The target is a ParE-like toxin domain protein of a type II toxin-antitoxin system, from Patescibacteria: MNNISFTLEAHKAVKKDLKKIYPKAAKEIVNKVIPHILENPSIGLPLVGILKGYSKIEFHYQGVSYRIVYNIDREMKIVFIIAVGSREKIYERLMRRIS

The starting design is a 94-residue minibinder: MVISASLKLKDGSKIFLAIYVTDNGVELLAQIIDKNGNIYIADVEFKKEDVLSGKVEADFDDIEFYGDISEELKEEVKEIVKKFYKENKDKIKF

Here is the predicted structure of the unmutated complex.
């Protein structure tokens, strides 16, 4: 039995990230992908190097690959969404937001 | 699955290399930090069928670079990323 025990937080720019993608893809990310992360935050792939401590998950929608990058505070039970975007956008956004 | 390594360049820059394997393909990511703390990223993605067939060479021409990175460093990073992939491609499992 795994209740949704993690709360959701997001970088202030994530709302704008979601507005920049197709509305139906954004809806799937918000209503399906993010809740799956909250149920089991370990489903993402861990980032390494400078980005160590963050995880990423891919979401494909109508031929487009979207990335969601987040970190996990297991003590506070928080999943913190850092950035959402296409492959081309995600790393530039991430680097600006974690520095 | 993640395959990773790091190395240091003669100029003191450090490179972190990763191969990310998913159901749909492979992403190579390089993170470069120079001695001044400037960060650059190189990224390329391969489709699963291209990885399995061994036909990824043209995809390396599609490497995207993020940051104000010199053309000389771009070429050096490209060669490093190619070598890293070639050395590790046999470990890739889908």
């Amino acid at each position: 039995m795994n209740n949704i025990s993690f709360t959701l937080e997001a970088h202030k720019a994530v709302k704008k990230d979601l507005k920049k993608i197709y509305p139906k893809a954004a809806k799937e990310i918000v209503n399906k992908v993010i809740p799956h992360i909250l149920e089991n935050p370990s489903i993402g792939l861990p980032l390494v190097g400078i980005l160590k401590g963050y995880s990423k998950i891919e979401f494909h929608y109508q031929g487009v690959s979207y990335r969601i990058v987040y970190n996990i505070d297991r003590e506070m039970k928080i999943v913190f969404i850092i950035a959402v975007g296409s492959r081309e956008k995600i790393y530039e956004r991430l680097m600006r937001r974690i520095s | 699955m993640v395959i990773s390594a790091s190395l240091k360049l003669k100029d003191g820059s450090k490179i972190f290399l990763a191969i990310y394997v998913t159901d749909n393909g492979v992403e190579l990511l390089a993170q470069i930090i120079d001695k001044n703390g400037n960060i650059y990223i190189a990224d390329v993605e391969f489709k699963k069928e291209d990885v399995l067939s061994g036909k990824v060479e043209a995809d390396f021409d599609d490497i995207e670079f993020y940051g104000d990175i010199s053309e000389e460093l771009k070429e050096e990073v490209k060669e490093i990323v190619k070598k890293f992939y070639k050395e590790n491609k046999d470990k890739i499992k889908f």

The binder's strands face a site made of the target's largely nonpolar L45–L51 loop, its charged strand residues K56, E58 and R67, and its helical residues R87, E88, Y91, E92 and M95. All structures and outcomes here come from computed predictions, not from measurements.

## Step 1: Y20F, Q31K, I41V, Y66N

Binder Y20 and Q31 hydrogen-bond to the target loop's backbone, I41 touches target Y91 and M95, and Y66 bonds to target E88's backbone. Do Y20F, Q31K, I41V and Y66N together favour or disfavour binding?

They strongly disfavour predicted binding, and no reliable pose emerges. Lost hydrogen bonds to the loop may contribute, but no single substitution can be blamed.

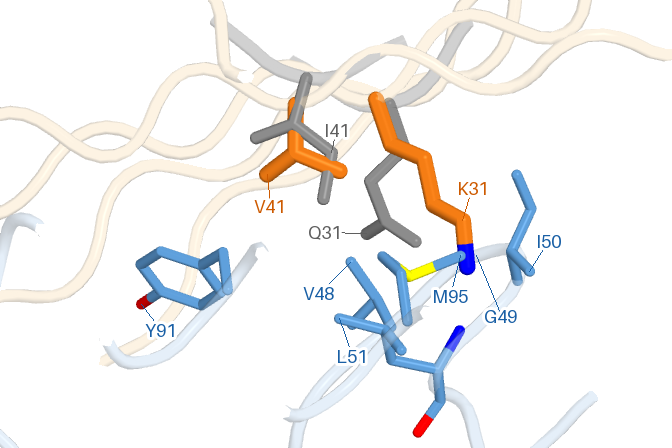
Q31K and I41V are laid onto the earlier pose, with old side chains gray, new ones orange, and target V48–L51, Y91 and M95 blue. Each close-up shows one of several predicted models, with close polar atoms joined by dashes; a bond that most other predictions lack is treated as absent in the text.

## Step 2: S6E, T22V

Binder S6 has no steady contact, and T22 only grazes target L45 and E58. Are S6E and T22V a gain-of-affinity pair?

Yes, predicted affinity improves, and both enter the working design, the best so far and the basis of each next step. Neither position gains contacts, and binder N24 stops resting on target H60, so the contacts leave the gain unexplained.

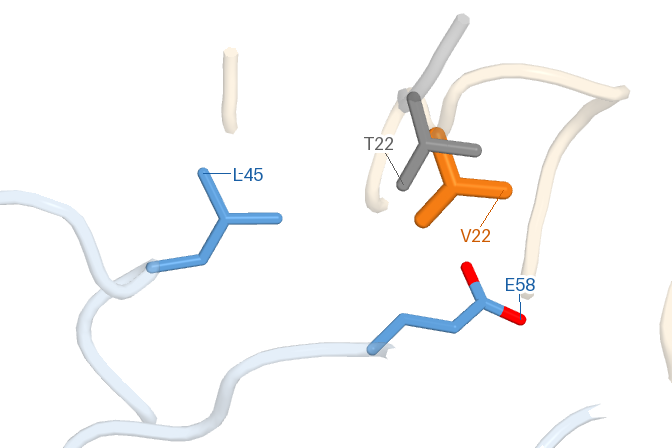
T22V is shown with target L45 and E58.

## Step 3: F16M

Binder F16 lies against target G49 and I50. Is binding enhanced by F16M?

No, predicted binding is diminished. Methionine reaches the same residues, but a flat ring may cover the exposed backbone at glycine better than a flexible chain does.

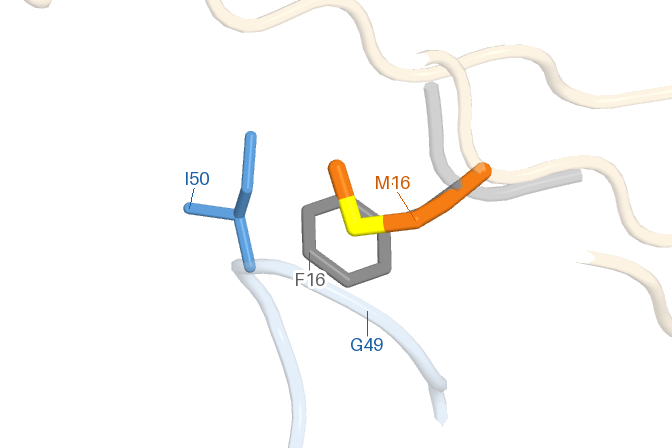
F16M is shown with target G49 and I50.

## Step 4: E27A

Binder E27 forms salt bridges with target K56 and R67 and a hydrogen bond with target Y91. Does E27A favour or disfavour binding?

It heavily disfavours modelled binding, leaving no dependable pose. A methyl group can neither pair with charges nor accept a hydrogen bond, which probably explains the loss.

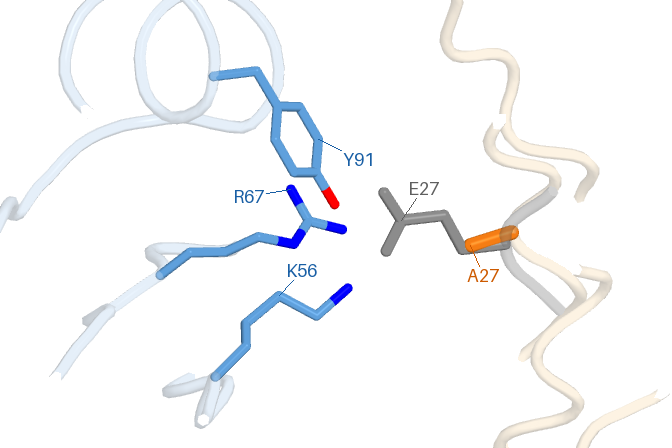
E27A is shown with target K56, R67 and Y91.

## Step 5: I39S

Binder I39 sits against target I50 and M95. Is I39S a gain-of-affinity substitution?

No, it reduces predicted affinity. Serine scarcely reaches either partner, and being small and polar, it likely leaves this hydrophobic patch poorly covered.

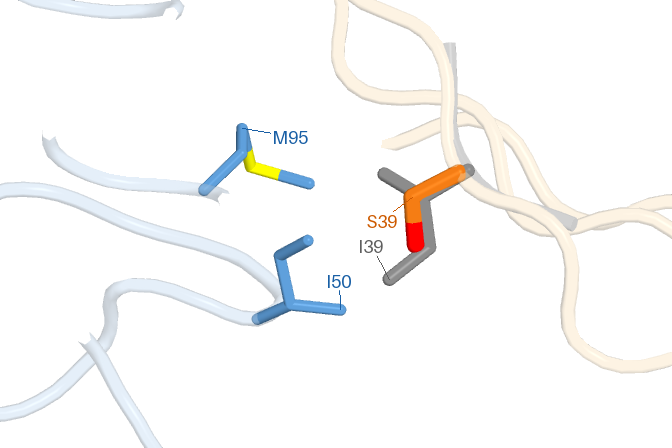
I39S is shown with target I50 and M95.

## Step 6: Y66H

Binder Y66 touches target E88 and hydrogen-bonds to its backbone. Is binding enhanced by Y66H?

No, computed binding is essentially unaltered, so Y66 stays. Histidine leans on target Y91 instead, while binder I39 loses target M95. The new contact may offset those lost.

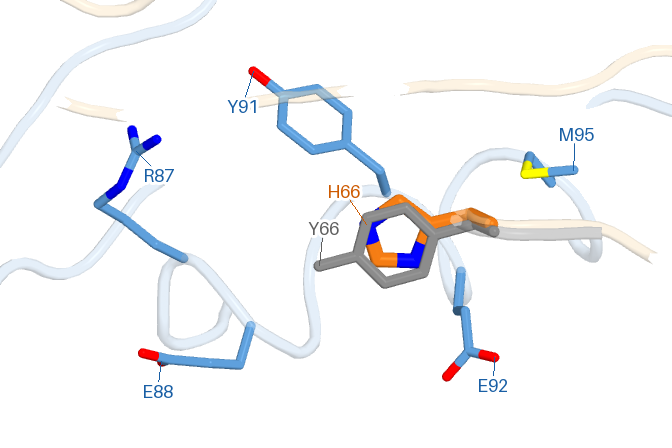
Y66H is shown with target R87, E88, Y91, E92 and M95.

## Step 7: F16R, L29F, E45S, E64K

Binder F16 covers target G49 and I50, L29 meets target Y91, E45 pairs with target R67, and E64 lies near target E88. Do F16R, L29F, E45S and E64K together favour or disfavour binding?

They greatly disfavour predicted binding, and the binder cannot be placed with confidence. A charge beside the nonpolar loop, crowding at target Y91 and a lost salt bridge are all plausible causes.

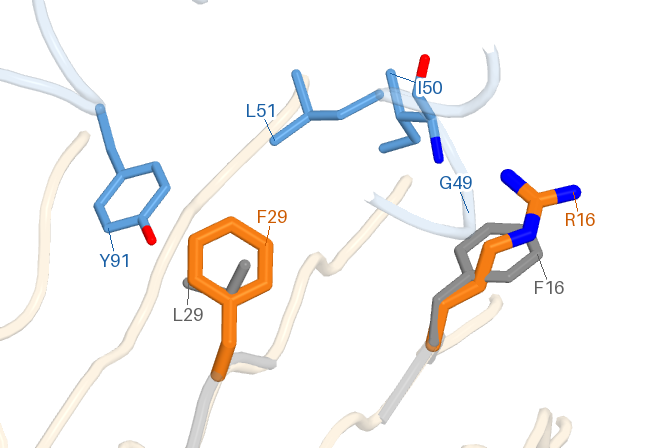
L29F and F16R are laid onto the earlier pose beside target G49, I50, L51 and Y91.

## Step 8: E27V

Binder E27 engages target K56, R67 and Y91 through its carboxylate. Is E27V a gain-of-affinity substitution?

No, predicted affinity falls sharply, with no trustworthy pose. Valine offers more nonpolar bulk than alanine yet also fares badly, suggesting that this position depends on glutamate's charge and reach.

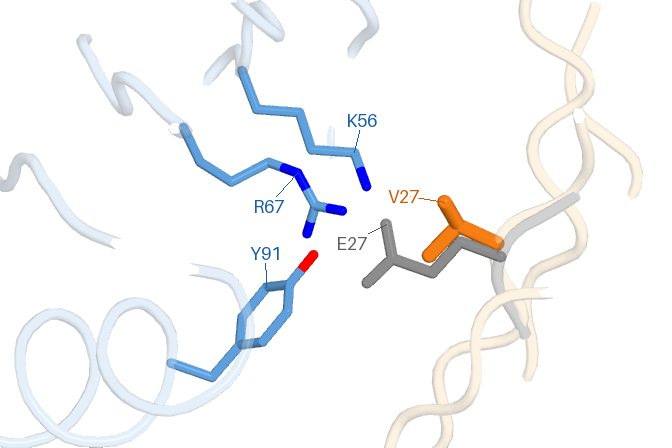
E27V is laid onto the earlier pose beside target K56, R67 and Y91.

## Step 9: Q31F, E45S

Binder Q31 hydrogen-bonds to the backbone of target V48, I50 and L51, while E45 pairs with target R67 and touches R87. Is binding enhanced by Q31F with E45S?

No, modelled binding is severely diminished and the pose is uncertain. Removing polar anchors from both the loop and the charged patch may be too much to bear.

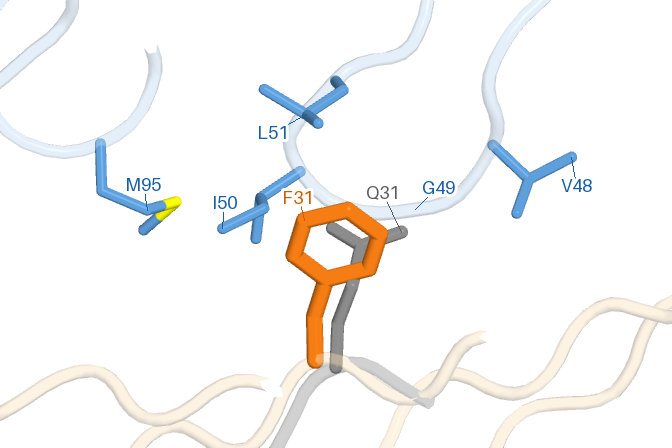
Q31F is shown with target V48–L51 and M95.

## Step 10: Q31F, E64D

Binder Q31 holds the target loop's backbone, and E64 sits near the like charge of target E88. Does Q31F with E64D favour or disfavour binding?

It disfavours predicted binding. Binder F31 touches target V48 and L51 without hydrogen bonds, and binder Y20 loses its bond to V48. A new salt bridge from binder D64 to target R87 apparently cannot compensate. The milder loss than in step 9 could reflect that bridge, the retained E45, or both.

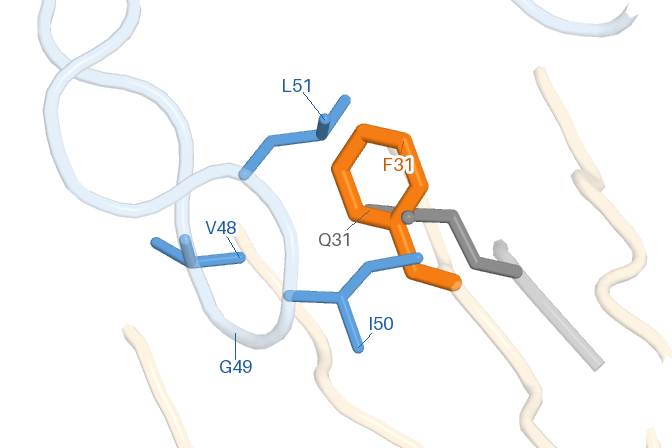
Q31F is shown with target V48–L51.

## Step 11: E64I

Binder E64 still lies close to the acidic target E88. Is E64I a gain-of-affinity substitution?

Yes, predicted affinity improves, and I64 joins the working design. It rests against target R87 and E88, probably replacing repulsion with packing along their nonpolar stems. Binder D43 also gains a salt bridge to target R67, D62 a backbone hydrogen bond with target R87, and Y66 a contact with target E92.

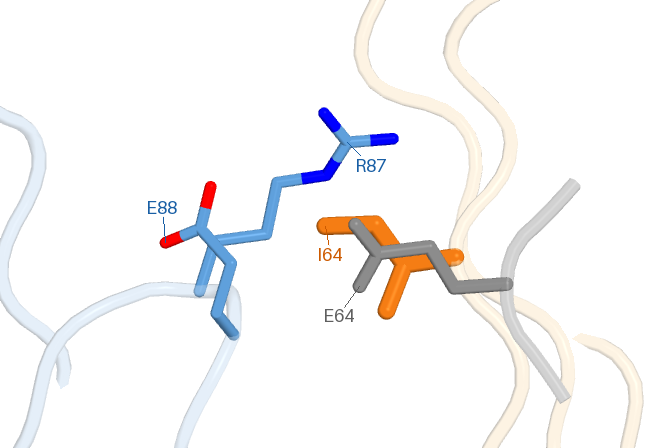
E64I is shown with target R87 and E88.

## Step 12: D43E, Y66V

Binder D43 pairs with target R67 and R87 and touches Y91, while binder Y66 now meets target E92 and M95. Is binding enhanced by D43E with Y66V?

No, expected binding is essentially unaltered, and neither is kept. E43 holds only target R87, V66 meets target Y91 and E92, and binder E45 gains a bridge to R87. Gains and losses may cancel.

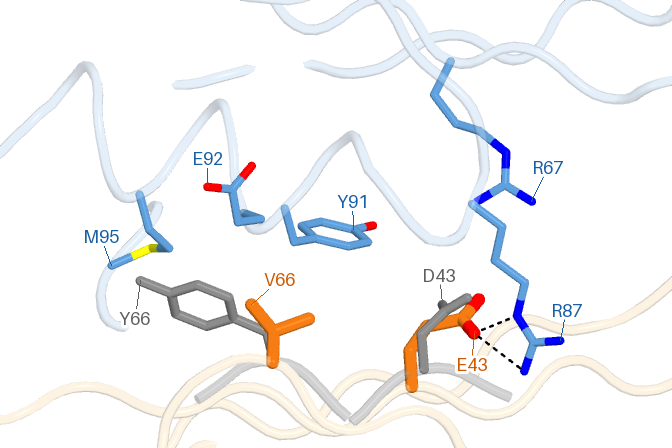
D43E and Y66V are shown with target R67, R87, Y91, E92 and M95.

## Step 13: F16Y

Binder F16 covers target G49 and I50. Does F16Y favour or disfavour binding?

It is predicted to do neither, so the working design stands. Tyrosine covers the same residues, suggesting that the ring does the work and the hydroxyl is merely tolerated.

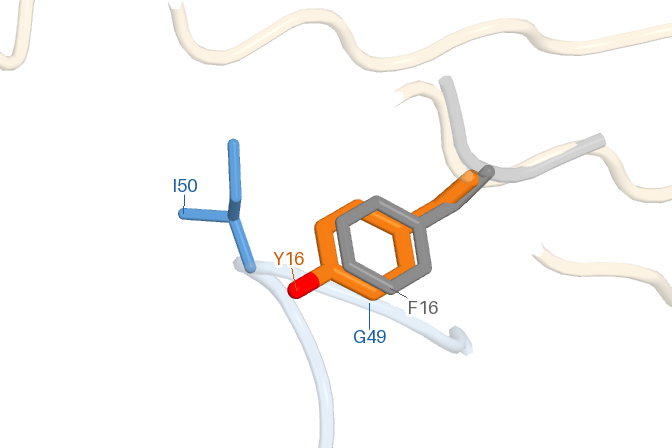
F16Y is shown with target G49 and I50.

## Step 14: I33F

Binder I33 touches target I50. Is I33F a gain-of-affinity substitution?

No, it reduces computed affinity. Phenylalanine still touches I50, so the contacts give no explanation, though the larger, rigid ring may fit less comfortably.

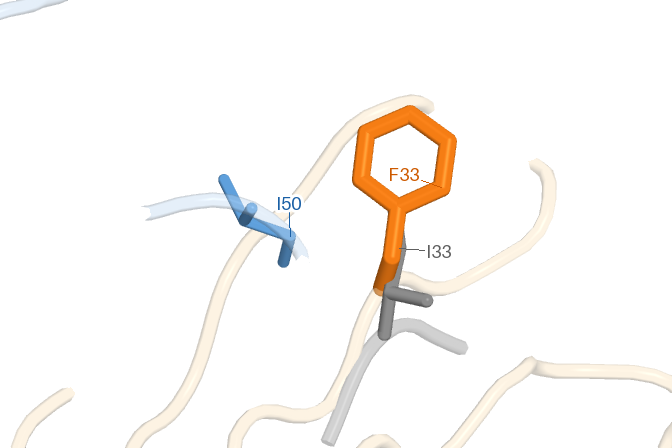
I33F is shown with target I50.

## Step 15: I33V

Binder I33 again starts against target I50. Is binding enhanced by I33V?

No, predicted binding is about the same, and I33 stays. Valine keeps the contact, although binder Y66 loses target E92. This position seems to accept a smaller aliphatic group more readily than an aromatic one.

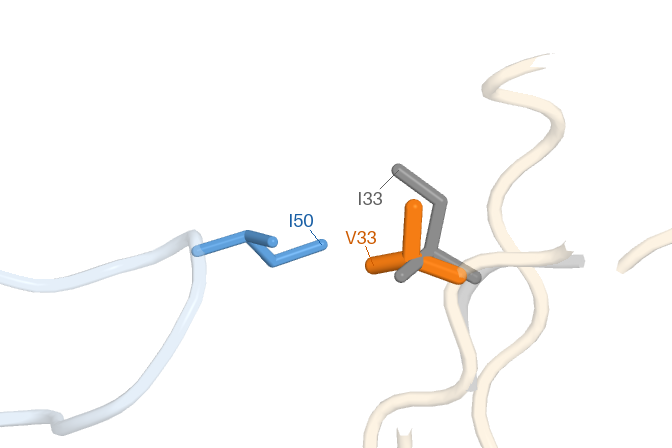
I33V is shown with target I50.

## Step 16: L29I, D43S

Binder L29 and D43 both touch target Y91, and D43 also pairs with target R67 and R87. Do L29I and D43S favour or disfavour binding?

They disfavour modelled binding. I29 still meets Y91, but S43 retains only a backbone hydrogen bond with R87. The missing salt bridges are the likelier cause, although neither substitution is tested alone.

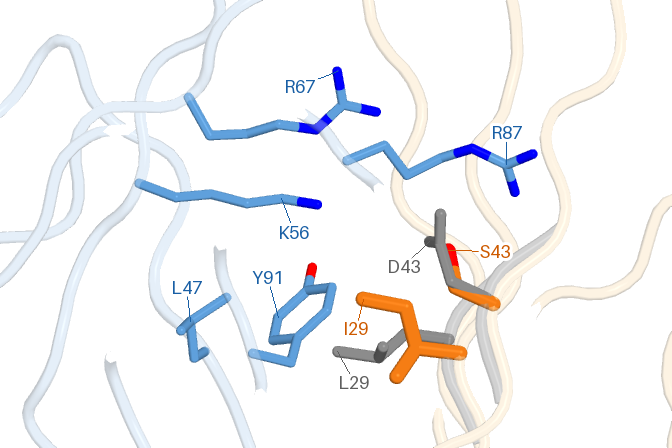
D43S and L29I are shown with target L47, K56, R67, R87 and Y91.

## Step 17: F16Y, Q31E, I33L, I39L

Binder F16, Q31, I33 and I39 surround target I50, with Q31 bonded to the loop's backbone. Are F16Y, Q31E, I33L and I39L a gain-of-affinity set?

Yes, predicted affinity improves, and all four are carried forward. Each still touches I50, and E31 bonds only to that residue's backbone. Binder V2 now reaches target V48 and E45 pairs with target R87, while binder E27 and D43 lose their bridges to target R67. A better fit around the loop is plausible, but no substitution earns sole credit.

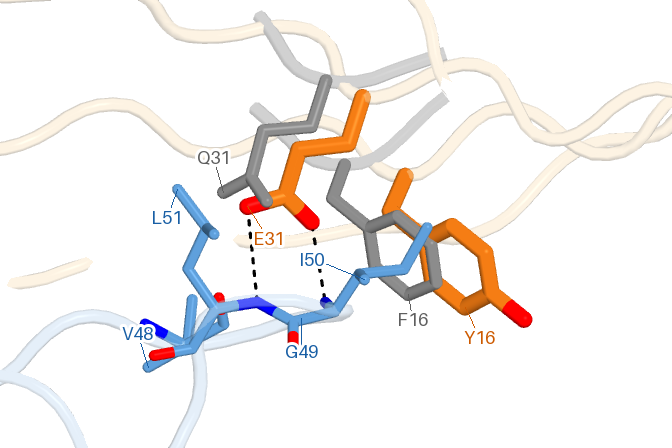
Q31E and F16Y are shown with target V48–L51.

## Step 18: Y16E

Binder Y16 lies over target G49 and I50. Is binding enhanced by Y16E?

No, predicted binding is greatly diminished. Glutamate keeps G49 but loses I50, and binder D62 loses a salt bridge to target R87. A charged group is probably a poor replacement for a ring on this nonpolar surface.

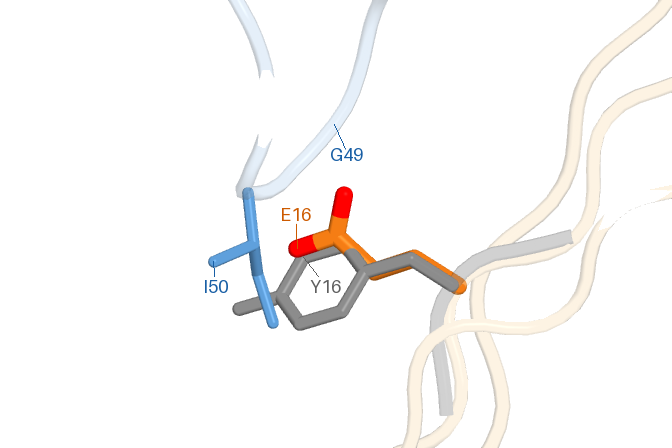
Y16E is shown with target G49 and I50.

## Step 19: Y16F, E31Q

Binder Y16 covers target G49 and I50, and E31 lies along target G49–L51. Does reverting both, through Y16F and E31Q, favour or disfavour binding?

It disfavours predicted binding, so neither is kept. Q31 regains backbone bonds to target V48 and L51, and binder E27 regains target R67, but binder V2 loses V48. More hydrogen bonds thus need not mean a better design. Since F16Y alone is neutral in step 13, E31 is the likelier contributor, though it is never isolated.

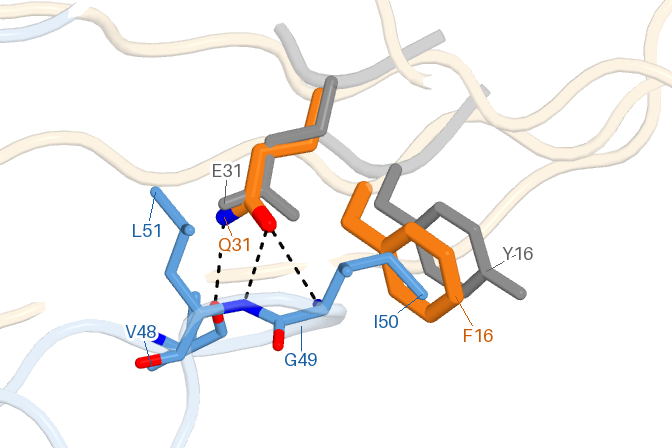
E31Q and Y16F are shown with target V48–L51.

## The resulting design

The best design comes from step 17 and carries S6E, F16Y, T22V, Q31E, I33L, I39L and E64I. It is predicted to bind far better than the start, with a confidently modelled interface.

Its sequence is: MVISAELKLKDGSKIYLAIYVVDNGVELLAEILDKNGNLYIADVEFKKEDVLSGKVEADFDDIIFYGDISEELKEEVKEIVKKFYKENKDKIKF

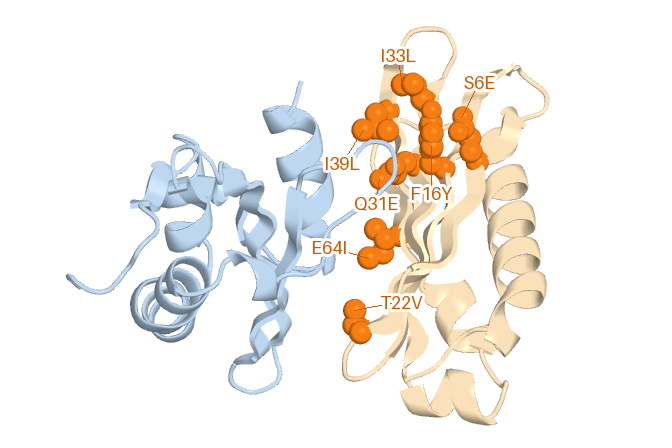
The final complex shows the target in pale blue and the binder in pale orange, with side chains that differ from the start as orange spheres.

## What this target wants

At the target's loop, the predictions favour an aromatic ring at binder position 16 and aliphatic side chains at 33 and 39, all gathered around target I50. Binder Y20 and E31 supply hydrogen bonds to the loop's backbone.

Facing target K56, R67 and R87, they favour acids at binder positions 27, 43 and 45, with the clearest evidence for E27. Along the target's helix, they favour nonpolar I64 over glutamate, while binder L29 and I41 cover target Y91 and position 66 appears tolerant.

They argue against removing the acid at binder position 27, placing methionine or a charge at 16, shrinking 39 to serine, or putting phenylalanine at 33 or, judging from combined substitutions, at 31.